# Designing a minibinder against universal stress protein A

The target is universal stress protein A from Euryarchaeota.

Target sequence: MFKRILFPTDFSEPSMKVLGYIPTLREAGTREVVLVHVIDSKDVTLIASGGQGFLGTVPDQETEAQKRLREEIHHHIINTRRALEKQGVEVIVRVPIGSPGKEIVNTADVEGASLIVIGSHGRSNIRDRLLGTVSEYVIKNAHQPVLVIKRDVAAQK

Starting binder: MMEKRLSEALEKALEKIEELDDDGYIDSESLDEIIDAFEDLGFKVEEVEVYRTESGDYVKSKIDISFSADDIEAEIQFNISEEVFEQMKEEI

In silico complex, binder last:
């Protein structure tokens, strides 16, 4: 089948609304979804900053906070993968560490995705603005077309 | 019904995406076919906008197609050549 799409997510509800469009994309020819979650290197550094991992210490010294974060991410990935698989697509999981926008663009290139599908953040809170920054970077820098799901019109009621 | 129509429109777009060159640039004929497919399937094309962005050491020209129907609101963005940018700017 001729389409592999990239689905980057931070597991927020706006990004997860893309799941509702996966059946439509599958009918349009999508066979594979690359599920990408970037672990922001700033988050890894901040979590380890109370210990010794901040300045290049080998990260095998996992704090309880780092363990909880890793397990939480793993849980979200498993649930999201399962939801995608129920939609009838093959799922490829990638969890790079780095700058979110850069890692998303790089993953799209390396995995041979032909489309990047992202959710829009229409709410004006700090988290939504931060995700808007990553989306802006992806839109500006991606080599592939970017489909932005702005929101479900029915959700406004 | 709406899901089937959206699926058909996206299928057309995905076919044109497959035909993109190495740089992922879409030509004006393919853009027209995608827009026509969305409109023929009952989507309202809300806006077509061309703009330039900076990416690393050079400027990229892009086109943004916003569309809606029933409970769907979305946009799709493509890279375009400077020639297509100037052509579409005069049409918009």
């Amino acid at each position: 089948m001729f389409k592999r799409i990239l689905f980057p997510t931070d597991f927020s509800e706006p990004s997860m609304k893309v799941l509702g469009y996966i059946p439509t994309l599958r009918e349009a020819g999508t066979r594979e979804v690359v599920l990408v979650h970037v672990i922001d290197s700033k988050d890894v550094t901040l979590i380890a900053s109370g210990g010794q991992g901040f300045l290049g210490t080998v990260p095998d010294q996992e704090t309880e906070a780092q363990k909880r974060l890793r397990e939480e991410i793993h849980h979200h990935i498993i649930n999201t993968r399962r939801a995608l698989e129920k939609q009838g697509v093959e799922v490829i999981v990638r969890v790079p560490i780095g700058s979110p926008g850069k890692e998303i663009v790089n993953t799209a290139d390396v995995e041979g995705a032909s489309l990047i599908v992202i959710g829009s953040h229409g709410r004006s809170n700090i988290r939504d603005r931060l995700l808007g920054t990553v989306s802006e970077y992806v839109i500006k820098n991606a080599h592939q077309p970017v489909l932005v799901i702005k929101r479900d019109v029915a959700a406004q009621k | 019904m709406m899901e089937k129509r959206l699926s058909e429109a996206l299928e057309k777009a995905l076919e044109k995406i497959e035909e993109l060159d190495d740089d992922g640039y879409i030509d004006s004929e393919s853009l027209d076919e995608i827009i026509d497919a969305f409109e023929d399937l009952g989507f309202k094309v809300e806006e077509v906008e061309v703009y330039r962005t900076e990416s690393g050491d050079y400027v990229k020209s892009k086109i943004d197609i916003s569309f809606s129907a029933d409970d769907i609101e979305a946009e799709i963005q493509f890279n375009i050549s400077e020639e297509v940018f100037e052509q579409m700017k005069e049409e918009i």

All structures and binding outcomes here are computational estimates, and none has been measured.

## 1. I76->M/F78->Y

On the binder's third strand, I76 rests against target L147 and F78 against target P145. The double swap scores below the starting design, which remains the template for further swaps. The complex cannot be modelled reliably, so the new contacts and each swap's share of the loss are unknown.

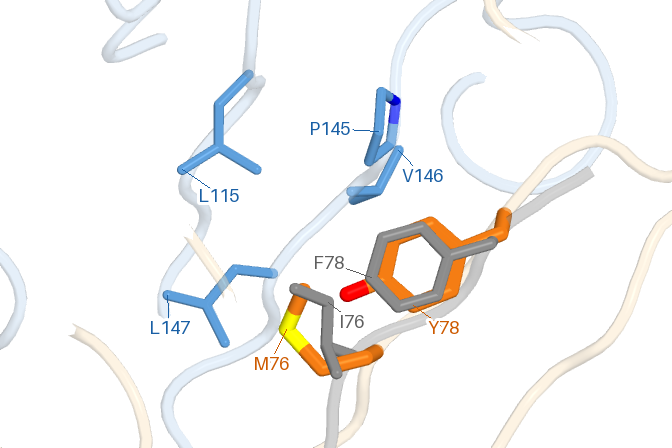
I76->M/F78->Y near target P145, V146 and L147, with old side chains gray, new ones orange and target residues blue. Throughout, dashed lines are the polar contacts of just the one model drawn; the text goes by what most predictions agree on, which may be fewer bonds.

## 2. A74->F

Binder A74, on the same strand, contacts target I149. Phenylalanine is predicted to stabilize the complex, and this candidate becomes the template. The ring reaches target L147, probably covering hydrophobic surface that a methyl group cannot. Elsewhere, binder E18 gains a hydrogen bond to target S114, and binder E47 to the backbone of target I126.

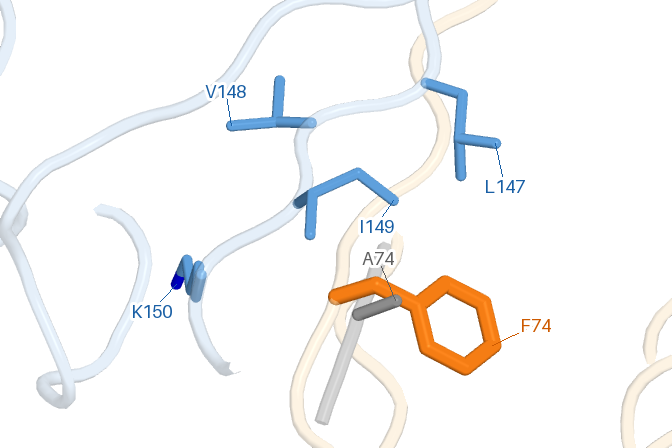
A74->F beside target L147, V148, I149 and K150.

## 3. K62->F

K62, on the binder's second strand, lies against target K140 and hydrogen-bonds to the backbone of I139 and K140. This candidate scores below the template and is dropped. Phenylalanine still touches K140 but cannot donate hydrogen bonds. Binder E47, E49 and T53 also lose contacts, so the cost may be spread beyond this position.

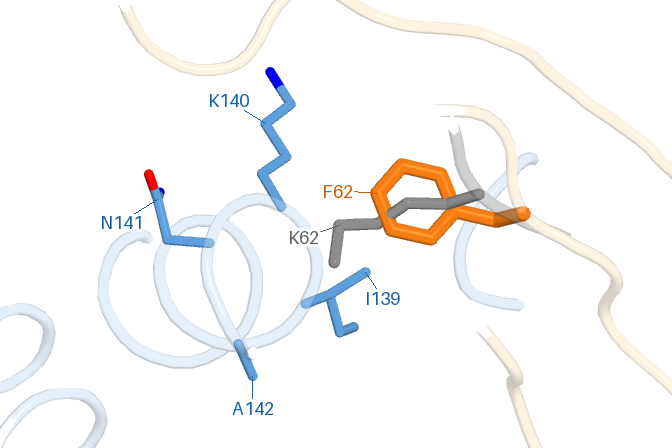
K62->F with target I139, K140, N141 and A142.

## 4. K62->Y

Tyrosine now replaces the same lysine, which bonds to the target backbone at I139 and K140. Predicted binding is about unchanged, and the template stays. Y62 leans on target I139, while binder Y51 gains contact with target I126. These nonpolar contacts may offset the missing hydrogen bonds.

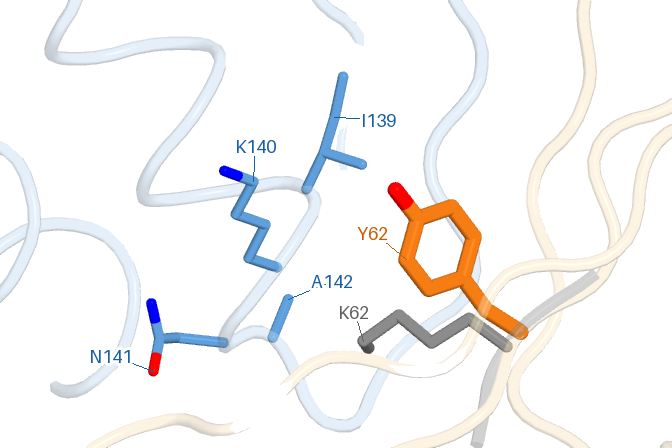
K62->Y with target I139, K140, N141 and A142.

## 5. K62->E

This swap reverses the charge facing target I139 and K140. The candidate scores level with the template, so lysine stays. E62 only grazes those residues, but binder K60 bonds to the backbone of target K140 and A142, perhaps compensating. K62's bonds thus appear dispensable, and the contacts do not fully explain why only phenylalanine does worse.

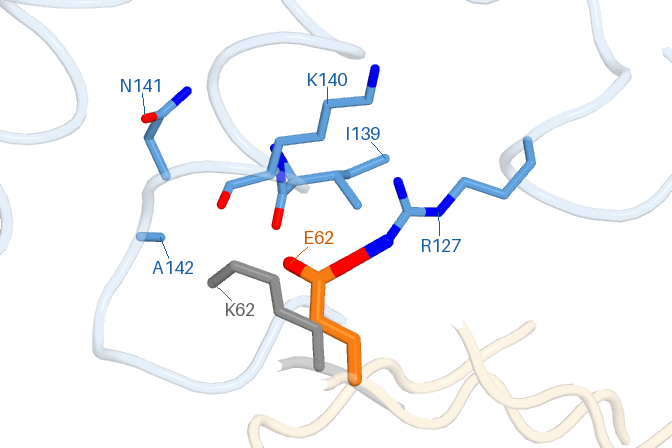
K62->E with target R127 and I139 through A142.

## 6. S55->H

S55, on the binder's first strand, hydrogen-bonds to target N141. Histidine makes no clear difference to predicted binding and is not adopted. It keeps the bond and adds surface contact with N141, while binder L14 and E18 lose touch with target K3. Either polar side chain seems adequate here.

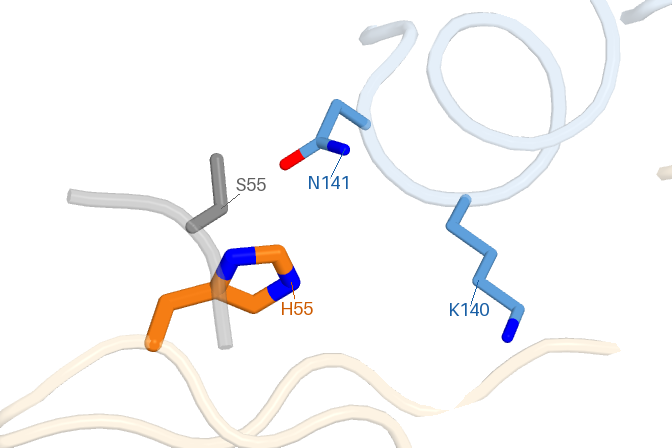
S55->H beside target K140 and N141.

## 7. E47->D

Binder E47, also on the first strand, touches target N125 and I126 and bonds to the I126 backbone. The shorter acid leaves predicted stability much the same, and the template stands. D47 forms a salt bridge with target R127 instead, while binder D64 loses one with target R129. The gains and losses plausibly cancel.

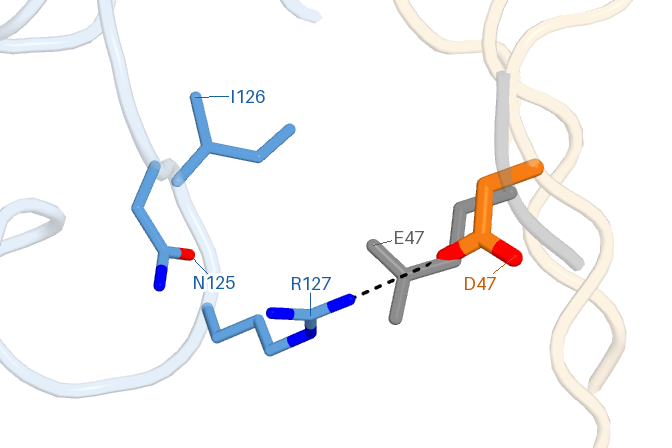
E47->D near target N125, I126 and R127.

## 8. E18->W/E73->Y

E18, in the binder's first helix, touches target K3 and hydrogen-bonds to S114. Binder E73, on the third strand, contacts target R123, K150 and R151, pairing with the backbone of the latter two. This candidate scores far below the template and is discarded. No trustworthy arrangement of the complex emerges. Replacing acids near basic residues with bulky rings may be costly, but this candidate cannot separate the swaps.

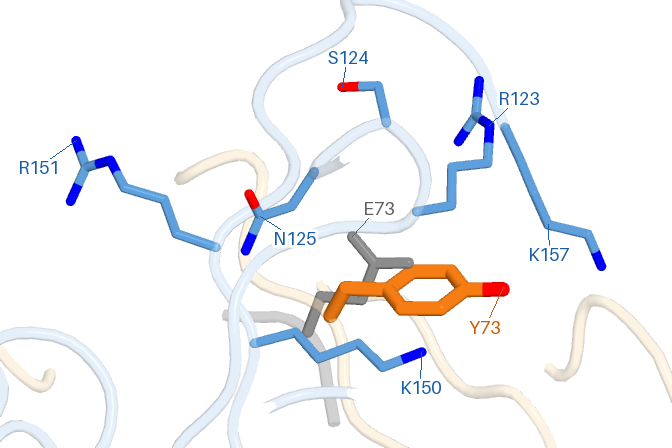
The E73->Y swap, with target residues including R123, K150 and R151.

## 9. Y51->F

On the binder's first strand, Y51 only brushes target I139. Removing its hydroxyl is predicted to improve binding, and F51 enters the template. The ring settles against target I126, which binder E47 and E49 no longer contact. A wholly nonpolar ring may suit this isoleucine better than those acidic neighbors do.

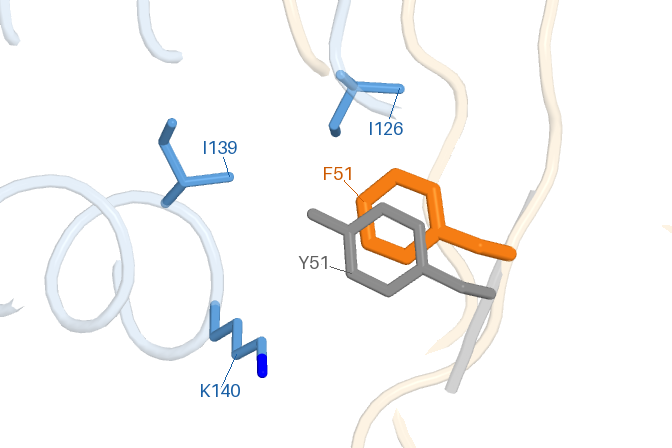
Y51->F among target I126, I139 and K140.

## 10. G24->S

G24 sits in a binder loop, in faint contact with target H143. Serine is predicted to destabilize the complex, so glycine stays. S24 finds no consistent partner, and binder L14, I17 and L20 lose contact with target A28, S114 and P145, respectively. Glycine may permit a backbone turn that positions the preceding helix.

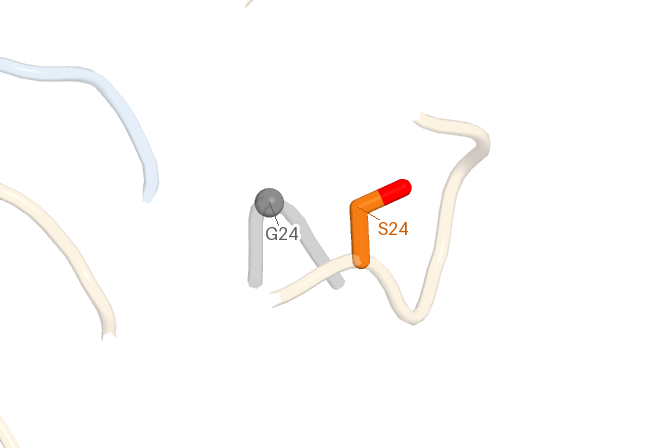
G24->S, with the old binder overlaid on the new pose and no target residue near enough to draw.

## 11. E73->Y

Binder E73 lies against target R123 and K150 and pairs with the K150 backbone. Tried alone, tyrosine scores below the template and is set aside. It preserves those contacts, so the likely cost is the loss of negative charge beside basic residues. That may also have contributed in candidate 8.

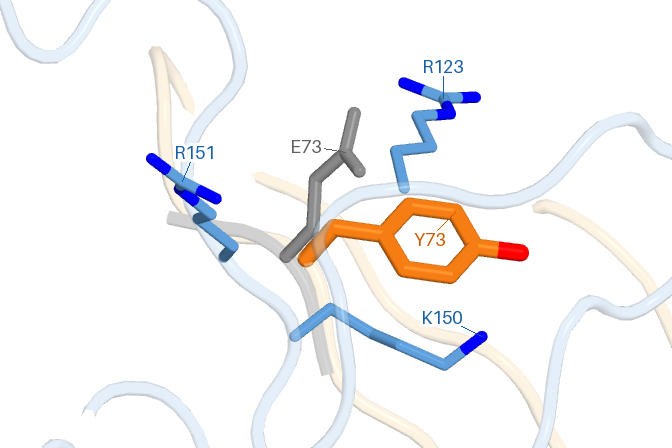
E73->Y beside target R123, K150 and R151.

## 12. S7->G

S7, in the binder's first helix, rests on target T24. Glycine is predicted to impair binding and is not kept. G7 barely reaches target T24 and A28, and binder L14 shifts from A28 to target L115. Glycine offers less contact surface and tends to weaken helices, and either could explain the loss.

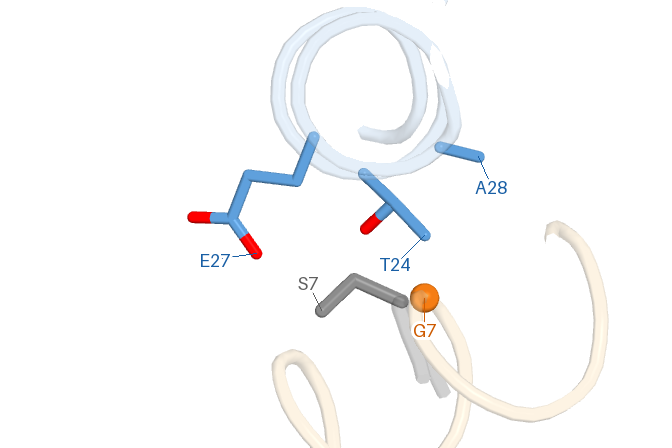
S7->G facing target T24, E27 and A28.

## 13. L14->N/Q77->Y

L14, in the binder's first helix, contacts target A28. Binder Q77, on the third strand, touches target I139 and pairs with the V146 backbone. Together the swaps score above the template, and both are carried forward.

N14 lies against target M1 and F2 and hydrogen-bonds to the backbone of F2 and A28, which leucine's side chain cannot do. Y77 keeps its predecessor's contacts and extends to target V148. Binder K62 also gains contact with target I139 and a bond to the K140 backbone. Polar anchoring and wider hydrophobic coverage could both help, but neither swap is tested alone.

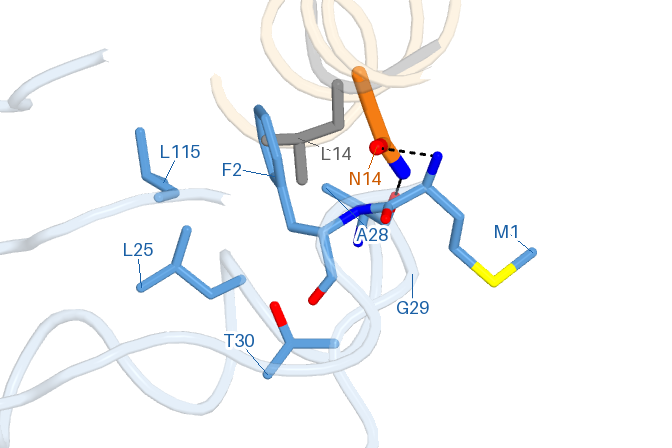
The L14->N swap, with target residues including M1, F2 and A28.

## 14. E75->D

Binder E75, on the third strand, pairs with the backbone of target V148 and forms a salt bridge with K150. Aspartate scores about the same, leaving the template unchanged. Both interactions survive, suggesting that side-chain length matters little between these acids.

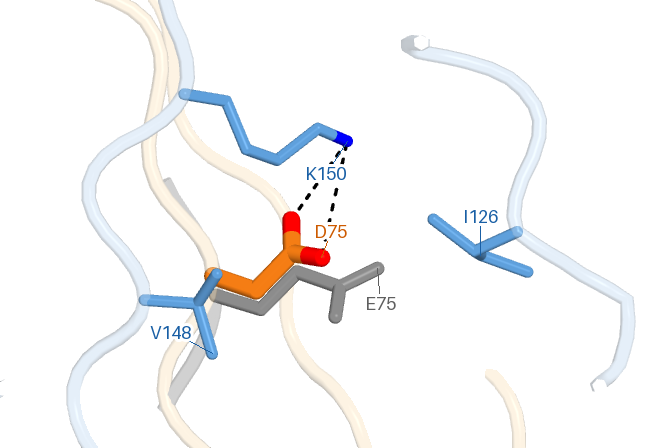
E75->D with target I126, V148 and K150.

## 15. S66->I

S66, on the binder's second strand, has no lasting contact with the target. With isoleucine the complex is predicted to be less stable, and serine stays. I66 merely skims target K150, and binder N14 loses its bond to the target A28 backbone. Other contacts appear, including binder F51 with target I126, so the cause is unclear.

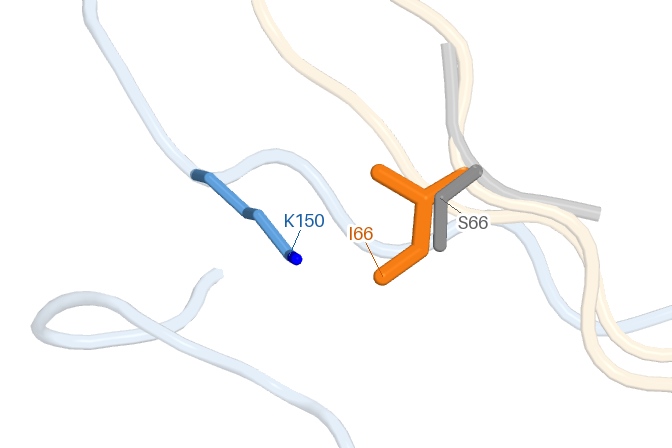
S66->I near target K150.

## What this target wants

The best design is candidate 13, carrying L14->N/Y51->F/A74->F/Q77->Y. It scores far above the starting design, with a confidently predicted interface.

Final binder: MMEKRLSEALEKANEKIEELDDDGYIDSESLDEIIDAFEDLGFKVEEVEVFRTESGDYVKSKIDISFSADDIEFEIYFNISEEVFEQMKEEI

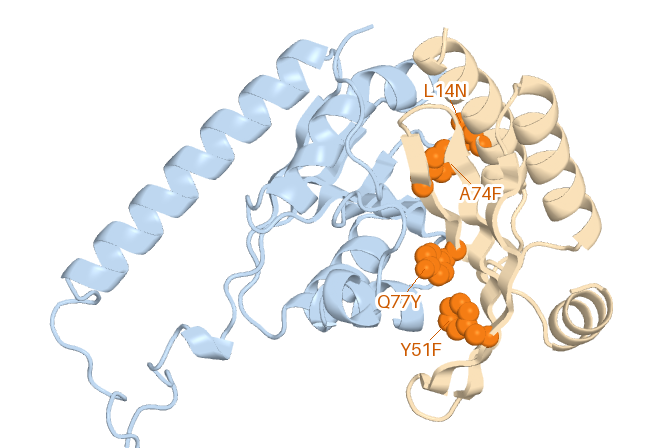
The final complex, with the target pale blue, the binder pale orange and the changed side chains as orange spheres.

The predictions favor a binder strand that pairs with the target backbone from V146 to R151, here through binder E73, E75 and Y77. Its side chains match the surface they face. Binder F74, I76 and F78 cover the nonpolar target residues I149, L147 and P145, while Y77 covers I139 and V148. Acids at binder positions 73 and 75 complement target K150, with either glutamate or aspartate serving at 75.

The binder's first helix supplies a second contact area. L6 and S7 meet target T24, L10 and I17 meet target F2, and N14 bonds to the target backbone, although its benefit is seen only together with Y77. Phenylalanine is favored over tyrosine at binder position 51, even though its contact with I126 is not steady in the final model. Binder positions 47, 55 and 62 tolerate some substitutions without predicted gain.

On the binder, the predictions argue against glycine at 7, serine at 24, phenylalanine at 62, isoleucine at 66 and tyrosine at 73, as well as the combinations I76->M/F78->Y and E18->W/E73->Y.